The binder, an antibody Fv, covered a set of β-strands and their neighboring loops on a YdgH/BhsA/McbA-like domain-containing protein, a surface that mixed hydrophobic side chains with polar and charged ones. All structures and outcomes described here were computed, with each predicted complex assessed at its interface, and none was measured.

Target sequence: MAMRRFTPLLLALLLGGCSVLQGTPEAPPPKTDRPQEIQKNQTEGLQKIGTVSTMIYGSPMDVEADIKAKVTAAKADYYVIVMIDDTMVPGQWYSQAIMYRKP

Starting binder: VH: QVQLVESGGGVVRPGRSLRLSCAASGFEARLSLANWVRQAPGKGLEWVAYIYSYRGEIYYRDSVKGRFTISRDDSKNTLYLQMNSLRTEDTAVYYCARNHPIGTPSGDIVIKMLVWGLGTTVTVSS VL: DIVMTQSPLSLSVTPGEPASISCRSSQSLVFNDGSSDLDWYLQKPGHSPQLLIYLASNRASGVPDRFSGSGSGTEYTLKISRVEAEDVGVYYCMQDYSYHYTFGQGTKLEIK

Modelled complex:
């Protein structure tokens, strides 16, 4: 642990701050030439440009790969996956992602 | 079809704690959004919290942040709301609600709060 | 948080007559593709809420075609072309555009 030199007060603030700050607005990571998955609290200031969905046989990893391909084709800067679920047909996964662009 | 049953409501004094449970049957929704929504007596609906367990994303309304904790136990297909430092304004019926995929006319999928439990009543009074 | 404001808060309607409920948001709920993250719920007396309309204008499964939704930007409307006794309850608009969901105050519909 590289954090061993923090004072008890500073550590208490970080722990308390993490609990209070859970789900608070955060900046998205720096833009790259590929779309990046982010969380819903990182979307402030971004332009919501649409959604993509998928339904395929396989695994959650296959759905993530398909979503990533679709958001890349759409030239999104960021995306949020809002569900991955196989409840209609066992082994058939479906998902949706919301796409964003940095203005 | 998914059925949701809330439990753990009761009458408590301010400052005390309660843990609400929402058991799901007929469906394992490990990767779906799950919500708590409350309704104070004679008042409207108020979203409290949701969890997207696939990514562990958790969001709360500001008035409960730091006091309430939403969690899931996927092995039991159960959603929880740990409510600490309860206040009289937390008095409400608490519903759990789960998002489910809906096919749109265009063939897309959207994910909406489609399945609601019957609610469990929490009363905070001195 | 996005504030949702409904009007009217109470509505008394003669059976067979139309009803209209408005919902205003404190900021736009519209994506660049023209879709809106605005849903309508009905809570009948003694029941849990049920989804009526999603994405401003789409009826949920089993919802009669006398219910319709419209609007864009910050202004949305739910219409009932001919009110029936079973339509009694409280109607809520809700936005899931933000990471914090918010409901309108509710509009209580009663039969006159």
């Amino acid at each position: 642990m590289a954090m061993r030199r923090f004072t008890p007060l500073l550590l208490a603030l970080l722990l308390g701050g993490c609990s209070v700050l859970q789900g608070t607005p955060e900046a998205p990571p720096p833009k790259t030439d590929r779309p990046q998955e982010i969380q819903k609290n990182q979307t402030e200031g971004l332009q919501k440009i649409g959604t993509v969905s998928t339904m395929i046989y396989g695994s959650p990893m296959d759905v993530e790969a398909d979503i990533k391909a679709k958001v890349t084709a759409a030239k999104a800067d960021y995306y949020v996956i809002v569900m991955i679920d196989d409840t209609m047909v066992p082994g058939q996964w479906y998902s949706q992602a919301i796409m964003y662009r940095k203005p | 079809q998914v059925q949701l049953v809330e439990s753990g409501g009761g009458v408590v004094r301010p400052g005390r704690s309660l843990r609400l449970s929402c058991a799901a049957s007929g469906f394992e929704a490990r990767l779906s959004l799950a919500n708590w929504v409350r309704q104070a007596p004679g008042k409207g609906l108020e979203w409290v919290a949701y969890i997207y367990s696939y990514r562990g994303e958790i969001y709360y309304r500001d008035s409960v942040k730091g006091r309430f904790t939403i969690s899931r136990d996927d092995s039991k297909n159960t959603l929880y709301l740990q409510m600490n430092s309860l206040r009289t304004e937390d008095t409400a019926v608490y519903y759990c609600a789960r998002n489910h995929p809906i096919g749109t006319p265009s063939g897309d999928i959207v994910i909406k709060m489609l399945v609601w439990g019957l609610g469990t009543t929490v009363t905070v009074s001195s | 948080d996005i504030v949702m404001t409904q009007s009217p808060l109470s509505l008394s309607v003669t059976p067979g007559e139309p009803a209209s409920i408005s919902c205003r948001s404190s900021q736009s709920l519209v994506f660049n593709d023209g879709s809106s993250d605005l849903d309508w719920y009905l809570q009948k007396p003694g029941h849990s809420p049920q989804l009526l309309i999603y994405l401003a204008s789409n009826r949920a499964s089993g919802v009669p075609d006398r219910f319709s939704g419209s609007g864009s930007g910050t202004e949305y409307t739910l219409k009932i072309s001919r009110v029936e006794a079973e339509d009694v309850g409280v109607y809520y608009c809700m936005q899931d555009y933000s990471y914090h969901y918010t409901f309108g105050q509710g509009t209580k519909l009663e039969i006159k």

Binder residues are labeled heavy or light and numbered sequentially along each chain. Each variant was compared with the template, the best design up to that point.

The first variant combined heavy Tyr50 to Asp with light Tyr101 to Gly. The heavy tyrosine had packed against and hydrogen-bonded to target Lys40, which the light tyrosine only grazed. The replacements decreased predicted affinity. No reliable pose emerged, so contacts could not explain the result.

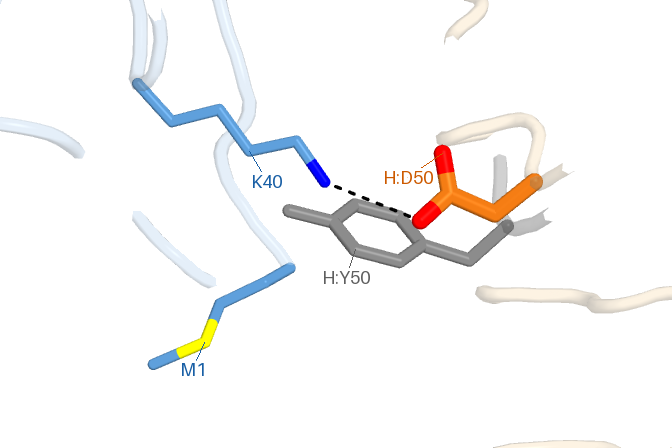
Heavy Tyr50 to Asp is shown with target Met1 and Lys40, with the old side chain gray, the new one orange and target residues blue. In every panel, a dashed line is a polar contact in that particular model; only those that persist from model to model count as bonds in the text.

Heavy Tyr59 to Trp enlarged a residue that lay against target Gly23, Lys40 and Asn41 and hydrogen-bonded to the backbone of the latter two. The model indicated a weaker interface. The pose was uncertain, but the indole may have been too bulky for this site.

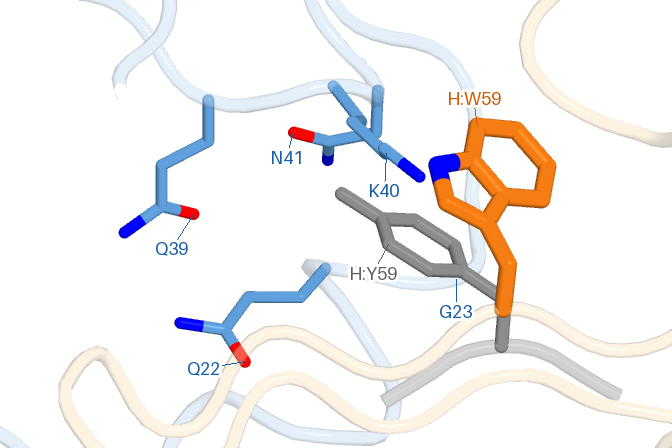
Heavy Tyr59 to Trp is shown with target Gly23, Lys40 and Asn41.

Heavy Glu28 to Gly removed a side chain at a position that only brushed target Thr87. The predicted grip tightened, and this variant became the template. Glycine remained a marginal contact, but neighboring heavy Phe27 gained packing against target Pro90, suggesting that a more flexible loop settled better.

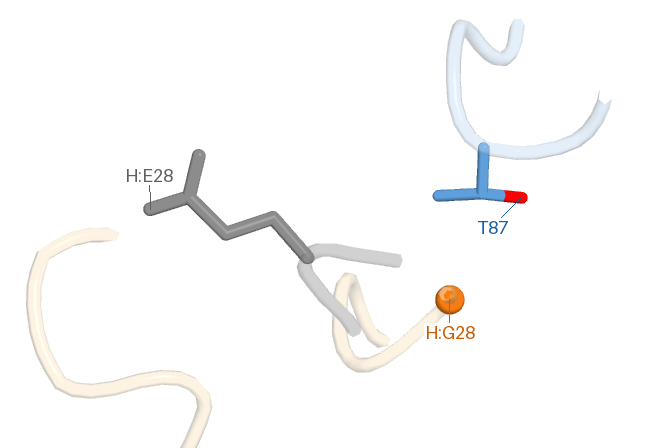
Heavy Glu28 to Gly is shown near target Thr87, with the old binder superimposed on the new pose.

Heavy Gly103 to Phe was paired with light Tyr99 to Trp. The glycine had made no consistent contact, while the tyrosine hydrogen-bonded to the target Gly23 backbone and touched target Pro25, Lys40, Asn41 and Glu44. Predicted affinity increased greatly, and both replacements entered the template. Heavy Phe103 rested on target Met55 and Met88. Light Trp99 kept the tyrosine's packing, now lay against target Gly23 and hydrogen-bonded to target Glu44 instead. Both rings plausibly buried more surface, though their contributions were not separated.

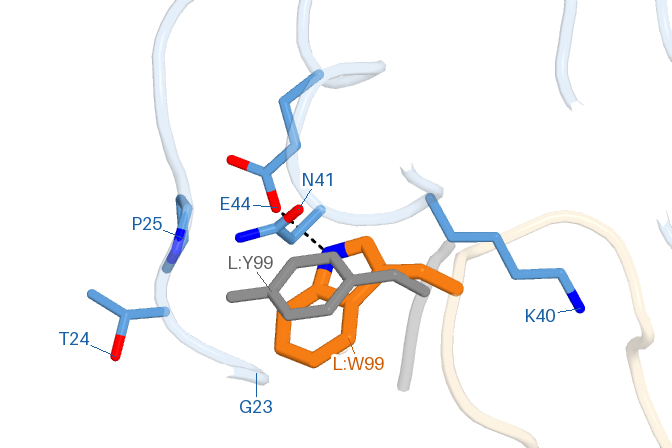
Light Tyr99 to Trp is shown with target Gly23, Pro25, Lys40, Asn41 and Glu44.

Heavy Pro101 to Phe accompanied light Tyr97 to His. The proline had contacted target Met88 and Tyr94, and the tyrosine had met target Lys48 through packing and a backbone hydrogen bond. The modeled interface weakened sharply. Histidine kept only the hydrogen bond. Phenylalanine reached additional target residues, including Asp85, which lost its salt bridge to heavy Arg30. The ring may have crowded out that charge pair.

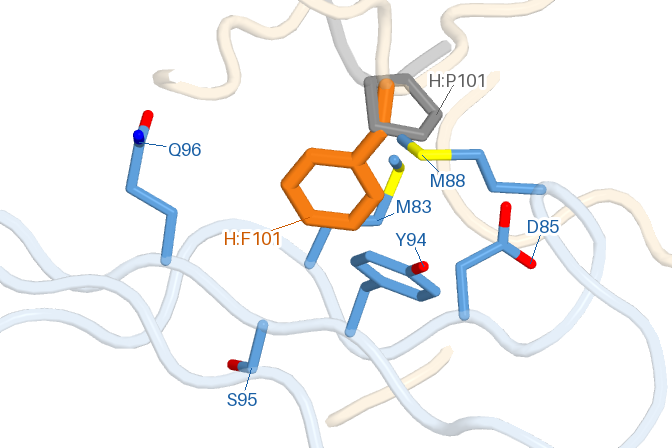
Heavy Pro101 to Phe is shown with target Met83, Asp85, Met88 and Tyr94.

Heavy Tyr52 to Asp replaced a ring that only skimmed target Ile81 and Val82. The predicted grip stayed about the same, and the template was retained. Heavy Asp52 and Glu57 formed salt bridges with target Lys40, while light Trp99 lost its hydrogen bond to target Glu44, so gains and losses may have canceled.

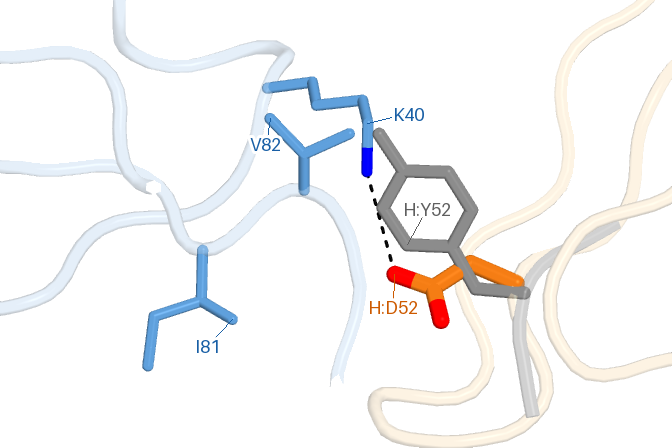
Heavy Tyr52 to Asp is shown with target Lys40, Ile81 and Val82.

Light Asp96 to Asn and light Tyr97 to Gly altered two neighbors of target Lys48, the first in marginal contact and the second packed and backbone-bonded to it. Predicted affinity was essentially unaltered, and neither replacement was kept. Asparagine made no consistent contact, glycine only grazed the lysine, and light Asp37 lost its salt bridge there. These particular contacts therefore appeared dispensable.

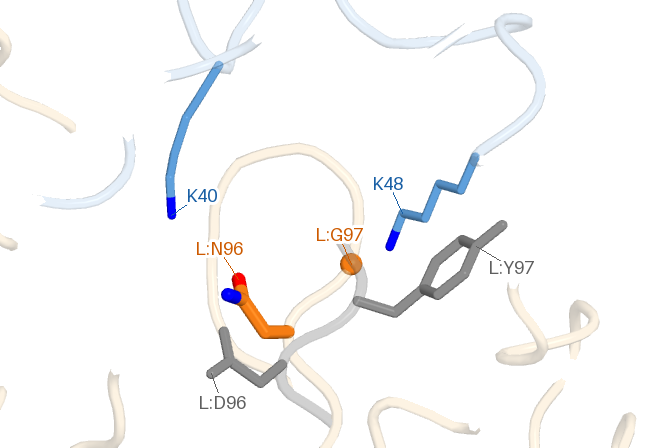
Light Asp96 to Asn and Tyr97 to Gly are shown with target Lys40 and Lys48.

Heavy Arg30 to Tyr replaced a residue that formed salt bridges with target Asp85 and Asp86 and touched target Thr87. The model indicated a much weaker interface. Tyrosine merely brushed target Thr87, and backbone hydrogen bonds to target Lys48 and Ile49 also disappeared. The likeliest cause was the loss of a positive charge facing the acidic pair.

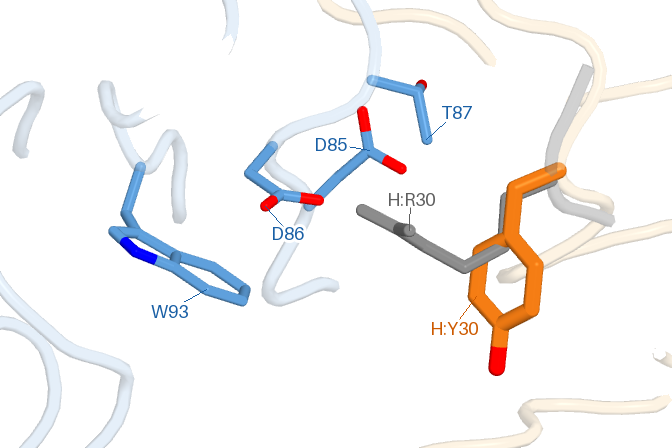
Heavy Arg30 to Tyr is shown with target Asp85, Asp86 and Thr87.

Heavy Ser32 to Asp was combined with heavy Phe103 to Ser. The original serine had hydrogen-bonded to target Asp85, and the ring had covered target Met55 and Met88. The predicted grip loosened greatly. Heavy Asp32 scarcely reached target Ile84, and heavy Ser103 only grazed target Met88. Repulsion from target Asp85, lost hydrophobic packing or both could have been responsible.

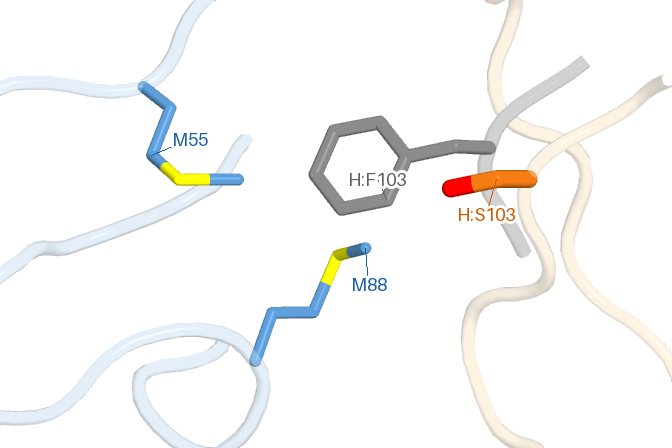
Heavy Phe103 to Ser is shown with target Met55 and Met88.

Heavy Phe27 to Glu and heavy Tyr54 to Ala removed two rings, the first from target Met88 and Pro90 and the second from target Pro60 and Ile84. Predicted affinity decreased steeply. Glutamate kept a faint contact with target Pro90, and alanine had no stable partner. Charged or short side chains probably covered these nonpolar patches poorly, though neither replacement was tested alone.

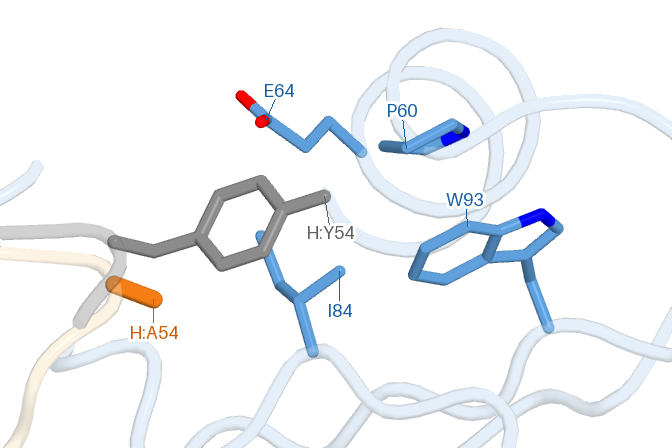
Heavy Tyr54 to Ala is shown with target Pro60, Glu64, Ile84 and Trp93.

Light Asn32 to Tyr came with light Asp33 to Lys. The original residues had paired backbone to backbone with target Lys48 and Ile49, respectively, and the asparagine also hydrogen-bonded to target Gln47. The modeled interface was far weaker. Tyrosine touched only target Ile49, and lysine made no lasting contact, suggesting that the loop no longer fitted the edge of this strand.

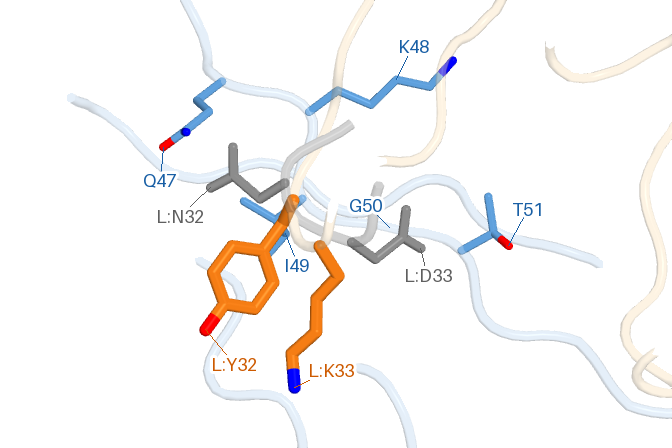
Light Asn32 to Tyr and Asp33 to Lys are shown with target Gln47, Lys48 and Ile49.

Light Phe31 to Ile replaced a ring that spanned target Lys48, Ile49, Gly50, Thr51 and Ile98. The predicted grip became much looser. Isoleucine reached only target Lys48, presumably because a smaller, branched side chain could not lie across the strands as a flat ring did.

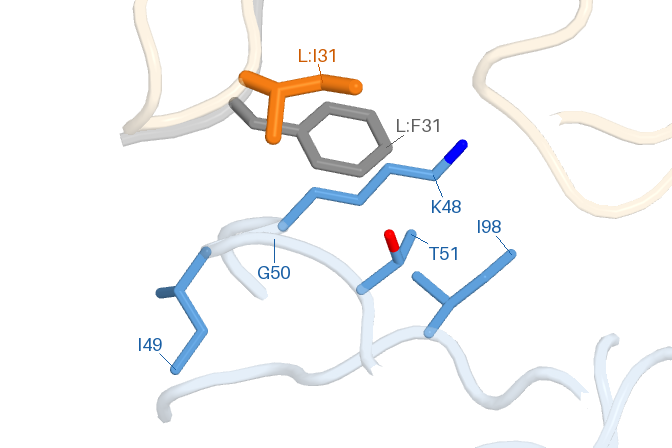
Light Phe31 to Ile is shown with target Lys48, Ile49, Gly50, Thr51 and Ile98.

Heavy Tyr52 to Gln was paired with heavy Tyr59 to Gln. The first tyrosine had skimmed target Ile81 and Val82, and the second had engaged target Gly23, Lys40 and Asn41. Predicted affinity hardly changed, and the template stood. Heavy Gln52 hydrogen-bonded to the backbone of target Ile81 and Val82, possibly offsetting the much fainter contacts of heavy Gln59.

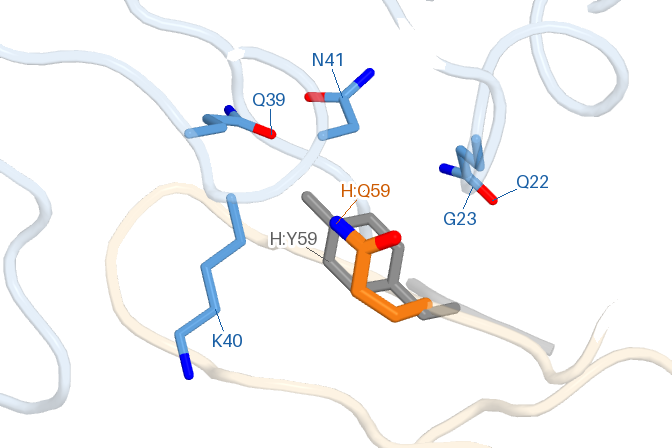
Heavy Tyr59 to Gln is shown with target Gly23, Lys40 and Asn41.

Heavy Arg98 to Tyr accompanied heavy Asp108 to Leu. The arginine had formed a salt bridge with target Asp85 and a hydrogen bond with target Thr87, while the aspartate grazed target Ser53. The modeled interface remained about as strong, and the template was unchanged. Tyrosine only brushed target Met83 and Thr87, but leucine packed against target Thr51, which may have compensated.

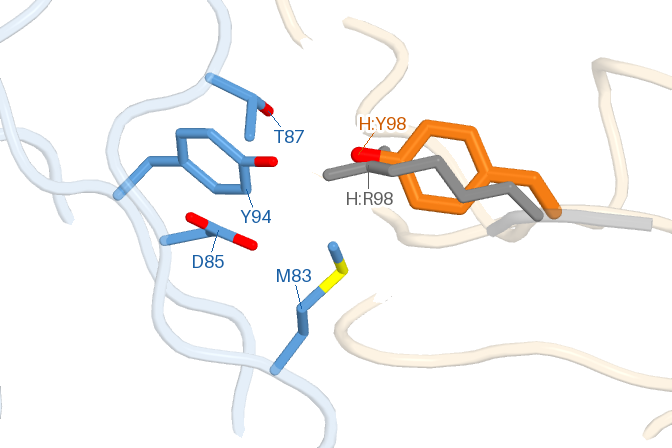
Heavy Arg98 to Tyr is shown with target Met83, Asp85 and Thr87.

Heavy Asn99 to Glu was combined with light Asn32 to Asp. The heavy asparagine had grazed target Met83, while the light one had hydrogen-bonded to target Gln47 and the Lys48 backbone and touched target Ile49. The predicted grip tightened, and both replacements entered the template. Each new residue kept its predecessor's contacts, and light Trp99 additionally reached target Thr24, although some heavy-chain contacts were lost. The contacts did not clearly explain the gain, but extra negative charge near target Lys48 may have helped.

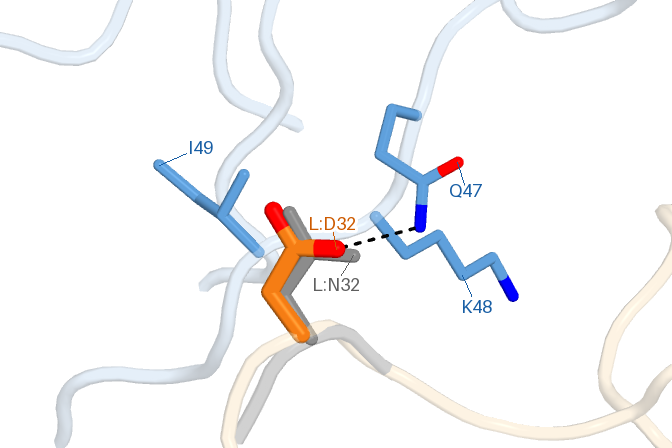
Light Asn32 to Asp is shown with target Gln47, Lys48 and Ile49.

The best design overall carried heavy Glu28 to Gly, Asn99 to Glu and Gly103 to Phe, together with light Asn32 to Asp and Tyr99 to Trp. Its interface was predicted with confidence and ranked far above that of the starting binder.

Final binder: VH: QVQLVESGGGVVRPGRSLRLSCAASGFGARLSLANWVRQAPGKGLEWVAYIYSYRGEIYYRDSVKGRFTISRDDSKNTLYLQMNSLRTEDTAVYYCAREHPIFTPSGDIVIKMLVWGLGTTVTVSS VL: DIVMTQSPLSLSVTPGEPASISCRSSQSLVFDDGSSDLDWYLQKPGHSPQLLIYLASNRASGVPDRFSGSGSGTEYTLKISRVEAEDVGVYYCMQDYSWHYTFGQGTKLEIK

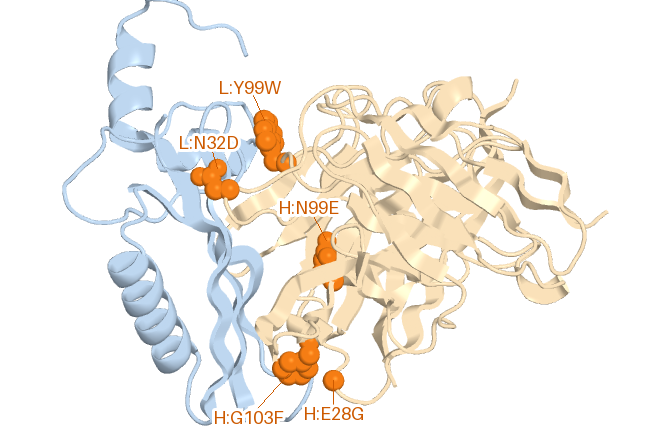
The whole final complex is shown with the target pale blue, the binder pale orange and side chains that differ from the start as orange spheres.

Taken together, the predictions most directly favored an aromatic ring at light 31, lying across the target strands, and a positive side chain at heavy 30, facing target Asp85 and Asp86. Paired replacements also supported phenylalanine at heavy 103 against target Met55 and Met88, tryptophan at light 99 near target Lys40 and Glu44, and keeping the rings at heavy 27, 50 and 54. Glycine was preferred to glutamate at heavy 28, and compact residues such as aspartate at light 32 and 33 preserved backbone pairing with the target. The predictions disfavored tryptophan at heavy 59 and, on paired evidence only, a bulky ring at heavy 101 or an acid at heavy 32, both near target Asp85. Heavy 52, 98 and 108 and light 96 and 97 appeared more tolerant of replacement.